Editing a minibinder against a DUF1640 domain-containing protein

The target is a DUF1640 domain-containing protein, with this sequence: MANIYEQVKQALQDIVAPKIREERGEIEGVRTEIRRLDERIDGLDGRIGGLDEKLVSKIDSLRSEVTTEIRRLDEKIVIGLELREKIAALEAKIAALTDK

The starting binder has this sequence: GYLERKLRELKELFKKVLKKFERARRRVKRRFDRLLEELEGIPPGSPEKLEEVAKKLKALKEDAKKMDEEDERGIEKVKEEVEKLDEEVEKALA

Here is the predicted structure of the unmutated complex.
């Protein structure tokens, strides 16, 4: 059996790989921004120290919950990258079948 | 042919789902940044202004949670279509 299937698979992966790298860079950018937001929230806690403790506690809880939701959105992008690889593999297999 | 058409349809679905992911994250992040800036500008002893920001944070949390649920449904749809197409391709290879 010739390795035409694997040659087509490799060529299609070479087309998809630059886009995957771009999207991973966007994911790392989001993680960095989440880290910066956490630092700003810490600074705000210090400035709010003279404010109503009940409201400060409520705001801290809500900030943490929003941060958690942002991390959940991050996790979906990682799953998306895994699916992208599976789709690329399917594309290579189908190309090999149709080029026979 | 049939397999190539199914693959094209899958790639279009996946692209739409990923684009929705990126939009959702970008919108949530921008709203969160604005609310944190509002919070930094609130002088001490302003409970009405703090309550207003708390309400906006709660709304943002609920919107982000809704967007995450929509993303989850989109991921599941893509997974289903990938599995279906993978089965058809394996049959063609056998």
């Amino acid at each position: 059996m010739a390795n035409i299937y694997e040659q087509v698979k490799q060529a299609l992966q070479d087309i998809v790989a630059p886009k995957i790298r771009e999207e991973r860079g966007e994911i790392e950018g989001v993680r960095t921004e989440i880290r910066r937001l956490d630092e700003r929230i810490d600074g705000l806690d210090g400035r709010i120290g003279g404010l109503d403790e009940k409201l400060v506690s409520k705001i801290d809880s809500l900030r943490s919950e929003v941060t958690t939701e942002i991390r959940r959105l991050d996790e979906k992008i990682v799953i998306g990258l895994e699916l992208r690889e599976k789709i690329a593999a399917l594309e290579a297999k189908i190309a090999a079948l149709t080029d026979k | 042919g049939y397999l190539e058409r199914k693959l094209r349809e899958l790639k279009e679905l996946f692209k739409k789902v990923l684009k929705k992911f990126e939009r959702a994250r970008r919108r949530v992040k921008r709203r969160f940044d604005r609310l944190l800036e509002e919070l930094e500008g609130i002088p001490p002893g302003s409970p009405e202004k703090l309550e207003e920001v708390a309400k906006k944070l709660k709304a943002l949390k609920e919107d982000a949670k809704k967007m995450d649920e929509e993303d989850e449904r989109g991921i599941e749809k893509v997974k289903e279509e990938v599995e279906k197409l993978d089965e058809e391709v394996e049959k063609a290879l056998a």

None of these binders has been made or tested; all structures and binding effects are predictions.

What happens when the binder takes L7D in its first helix and A64G in its second? The predicted loss is large, and the mutant has no reliable placement on the target. Originally, L7 lies against target E91 and I94, and A64 against target E69. Aspartate brings negative charge near a glutamate and glycine tends to destabilize helices, so either edit could be responsible.

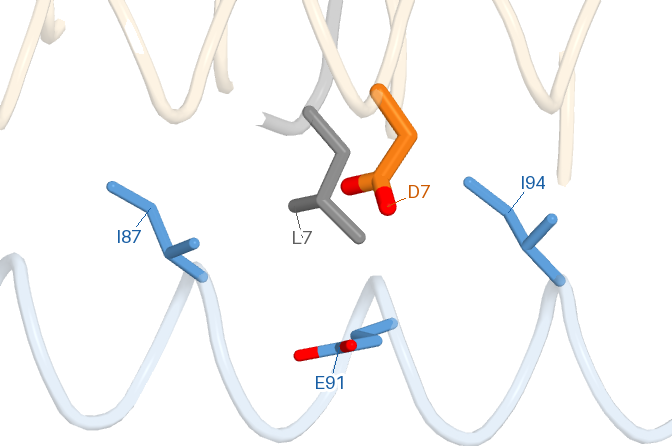
L7D near target I87, E91 and I94, with the old side chain gray, the new one orange and target residues blue. These views use one predicted model apiece and draw its polar contacts as dashes; only those that persist from model to model count as bonds in the text.

How do K61V and D71N, both in the second helix, fare? They bring a large predicted gain and become the current lead. V61 gives up the lysine's salt bridge to target E65 but still touches that residue and adds target V66. Where D71 only grazed target L73, N71 rests against target K76. Added nonpolar contact and the removal of a buried charge are possible explanations, though the edits share the credit.

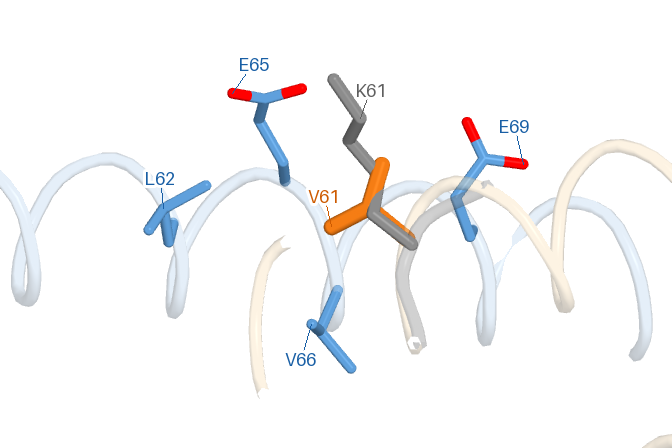
K61V with target L62, E65, V66 and E69.

What does F32Q do in the first helix? Predicted binding is reduced. The phenylalanine spans target R63, V66 and I70, while glutamine keeps only V66. A smaller, polar side chain probably covers this largely hydrophobic patch less well.

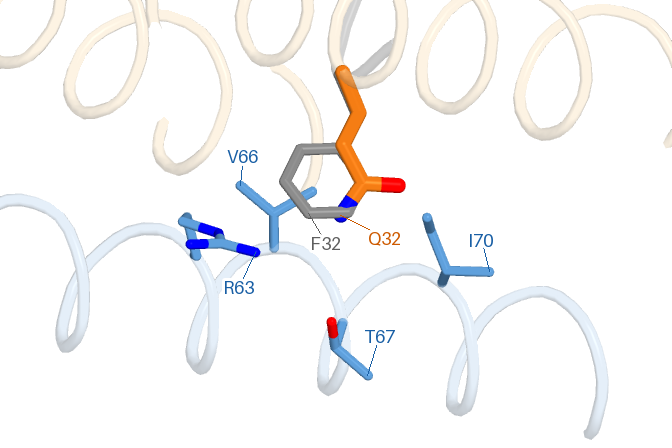
F32Q with target R63, V66, T67 and I70.

And A64I with E90A, in the second helix? The result is a large predicted loss. I64 touches target E69 just as alanine did, while A90 loses the salt bridge to target K93. Binder R25 and V28 also lose contact with target I77 and L73, respectively. Crowding at 64, the missing charge pair or both could be to blame.

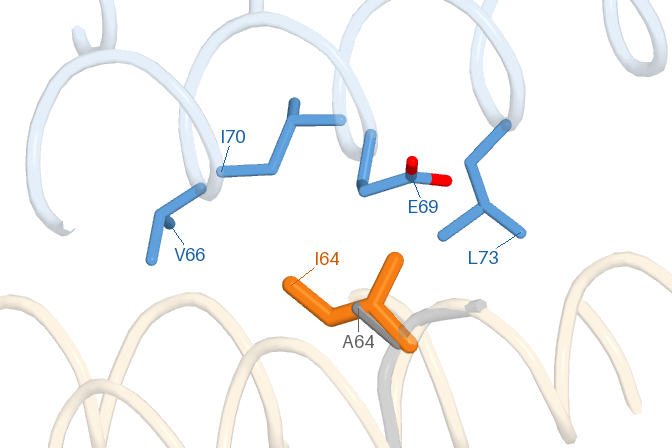
A64I with target V66, E69, I70 and L73, the old binder laid onto the new pose.

What about L18D and E90Y, one in each helix? Predicted binding falls. L18 only brushes target G80, whereas D18 forms a salt bridge with target R84. Y90, however, finds no lasting partner in place of target K93, and the binder's loop residue G45 loses its backbone hydrogen bond to target D52. The new charge pair evidently does not offset the other changes.

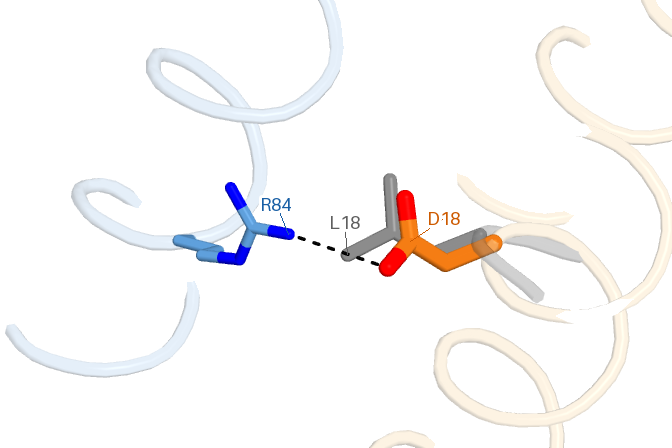
L18D with target R84, the old binder laid onto the new pose.

How does the second helix respond to D68N? This mutant shows a predicted loss. D68 sits near the like charge of target E69 but forms a salt bridge with target K76. Asparagine trades these for hydrogen bonds to target E69 and the backbone of E69 and L73, plus contact with R72 and L73. The salt bridge may be worth more than the repulsion costs, although binder R25 also loses contacts with target D74 and I77.

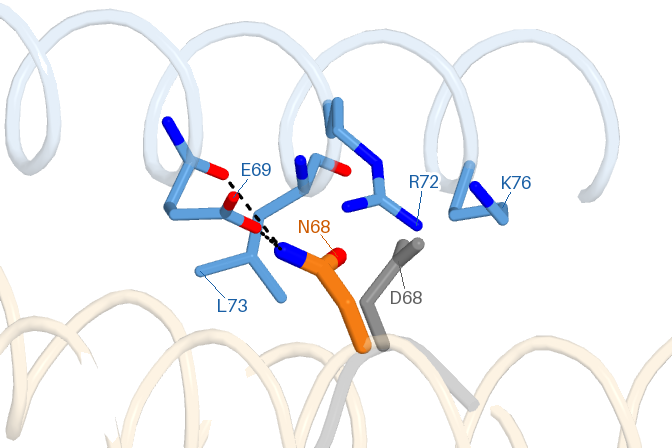
D68N with target E69, R72, L73 and K76.

What if V28F, in the first helix, comes with the reversal V61K? Predicted binding is sharply reduced. V28 touches target I70 and L73, but the larger phenylalanine keeps only L73. K61 regains its salt bridge to target E65 and loses V66. This fits a preference for valine at 61, but a poorly fitting ring at 28 could also explain it.

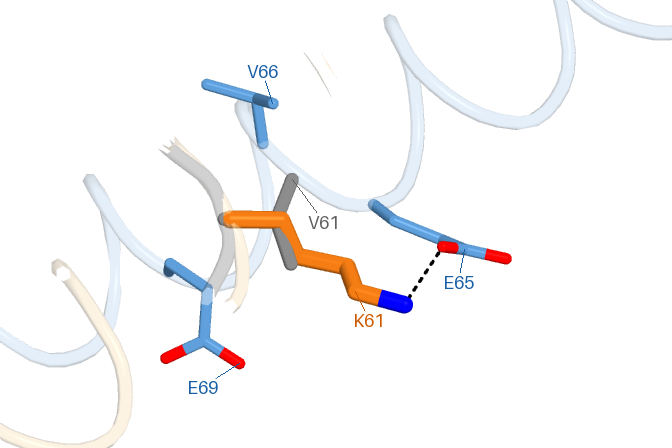
V61K with target E65, V66 and E69, the old binder laid onto the new pose.

What comes of L60W in the second helix? A large predicted loss follows. Tryptophan touches target V66 as leucine did, but the binder shifts and its V28 comes away from target I70 and L73. The bulky ring probably cannot fit without displacing other parts of the interface.

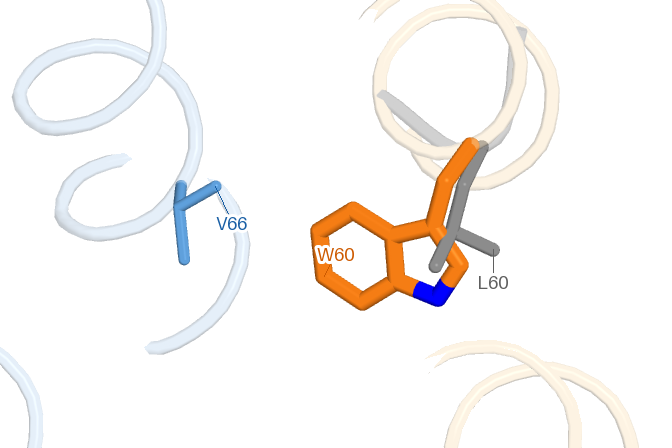
L60W with target V66, the old binder laid onto the new pose.

How about E72M, further along that helix? Predicted binding is essentially unchanged, so the current lead stays. Methionine loses the glutamate's salt bridge to target K76 but still lies against that lysine. This charge pair appears dispensable, perhaps because binder D68 also pairs with K76.

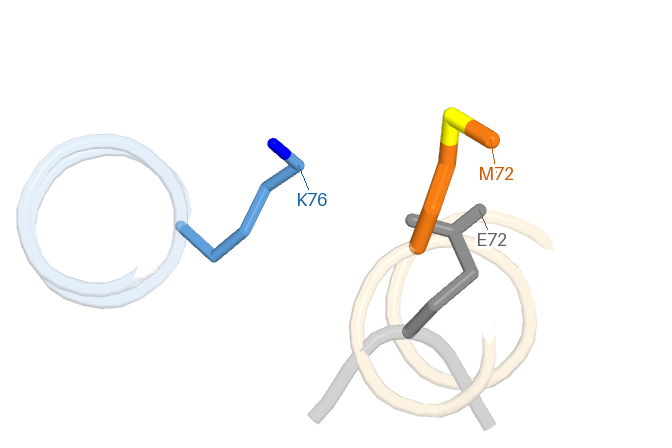
E72M with target K76.

What do F14Y in the first helix and A54F in the second do together? Predicted binding stays about level, and neither is kept. Y14 retains the ring's contacts with target G80, R84 and I87 and adds a hydrogen bond to the G80 backbone. A54 only skims target I59 and L62, while F54 settles against both and target K58. The extra contacts do not explain the flat result.

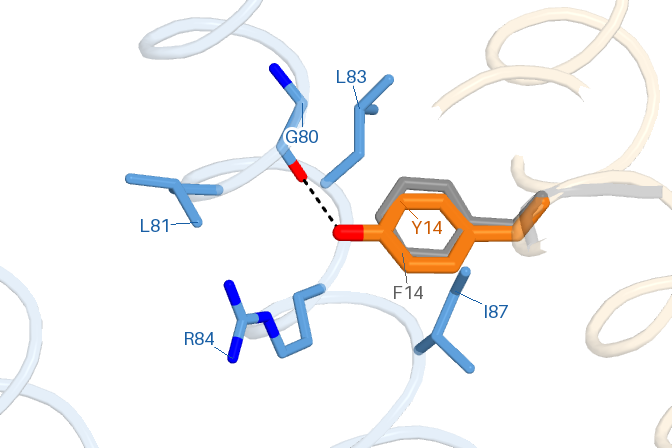
F14Y with target G80, L81, L83, R84 and I87, the old binder laid onto the new pose.

What is the effect of L3E in the first helix and K79M in the second? There is no clear predicted change, and the current lead stands. E3 keeps the leucine's contact with target I94 and adds L97. M79 keeps the lysine's contact with target L83 and adds K86. Both positions may be tolerant, unless opposing effects cancel.

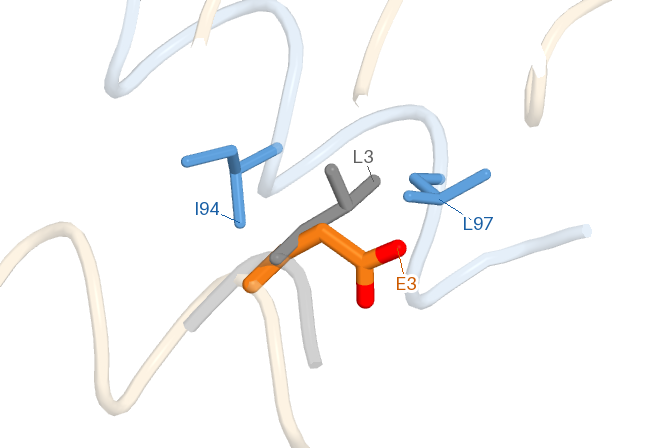
L3E with target I94 and L97.

How does G45M in the loop fare alongside L85Y in the second helix? Predicted binding drops steeply, and the complex becomes too uncertain to read. In the current lead, the G45 backbone hydrogen bonds to target D52, and L85 nestles against target L90 and I94. Methionine may restrict a turn that needs glycine's flexibility, or tyrosine may be too large.

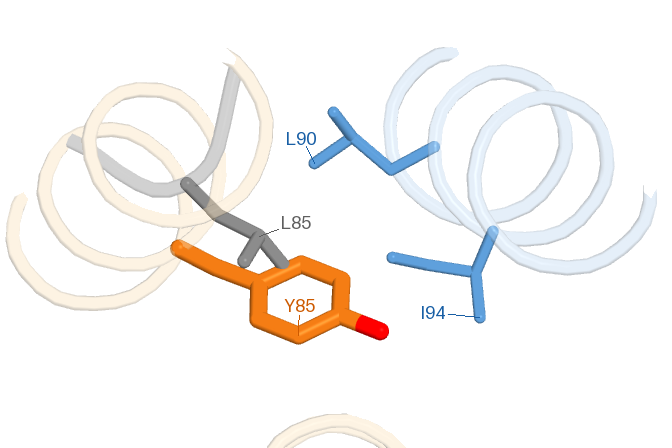
L85Y with target L90 and I94.

What about V28I and A54Y, one in each helix? The pair gives a large predicted loss, with no dependable binding arrangement. Both edits add bulk, where V28 meets target I70 and L73 and where A54 skims target I59 and L62. Since the earlier mutant tolerated phenylalanine at 54, ring size alone is an unlikely explanation.

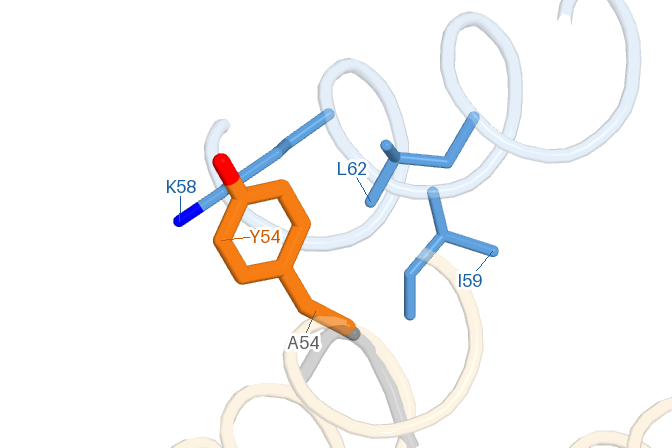
A54Y with target K58, I59 and L62, the mutant laid onto the earlier design's pose.

What happens when V28I is paired with F32N? Predicted binding is reduced. I28 keeps target L73 but loses I70, and N32 keeps target V66 but loses R63 and I70. Uncovering I70 may be the cost. The binder still docks, which suggests V28I alone did not cause the previous mutant's uncertain placement.

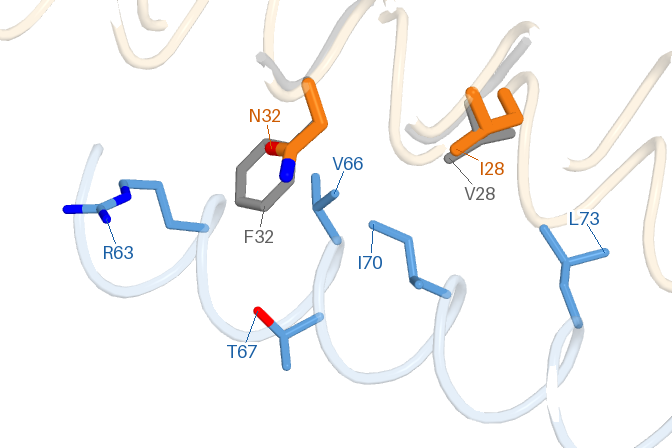
F32N and V28I with target R63, V66, T67, I70 and L73.

What does F32K do on its own? It produces a large predicted loss. Lysine still reaches target V66 and I70 but loses R63. Each replacement at 32 gives up a broad nonpolar ring, and lysine may cost more because it also brings positive charge near that arginine.

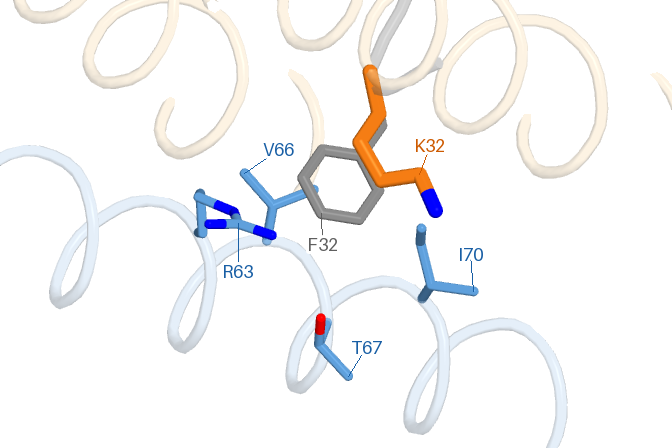
F32K with target R63, V66, T67 and I70.

How does L18F fare in the first helix? Predicted binding is improved, and this mutant becomes the current lead. Where leucine only brushed target G80, phenylalanine lies against I77, G80 and L81. Glycine has no side chain, so it probably leaves a hollow that the ring fills between hydrophobic neighbors.

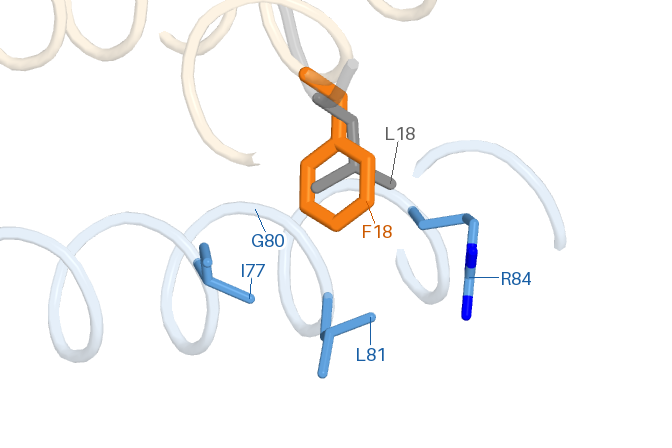
L18F with target I77, G80, L81 and R84.

The best design carries K61V, D71N and L18F, with a confidently modelled interface and a large predicted gain over the start: GYLERKLRELKELFKKVFKKFERARRRVKRRFDRLLEELEGIPPGSPEKLEEVAKKLKALVEDAKKMDEENERGIEKVKEEVEKLDEEVEKALA

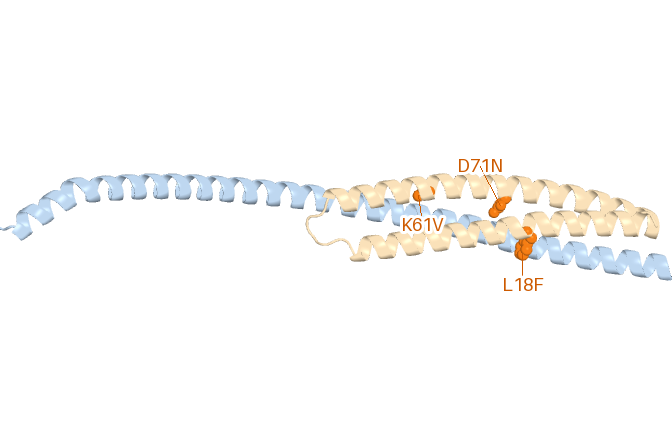
The final complex, with the target pale blue, the binder pale orange and side chains that differ from the start as orange spheres.

For this target, the predictions favor two binder helices covering a long, mostly hydrophobic helical face. The clearest preferences are phenylalanine at binder position 32, over target R63, V66 and I70, and at 18, over target G80. Leucine suits 60 better than tryptophan does. Valine at 61 and asparagine at 71 are favored as a pair. Aspartate at 68, paired with target K76, is preferred to asparagine, while the charge at 72 seems optional.

Evidence from paired edits is less certain, but supports keeping the binder's hydrophobic L7, V28 and L85, its small G45 and A64, and E90 opposite target K93. The predictions argue against polar or charged replacements at 32 and against extra bulk where the fit is already close, and they do not consistently reward more hydrogen bonds or salt bridges.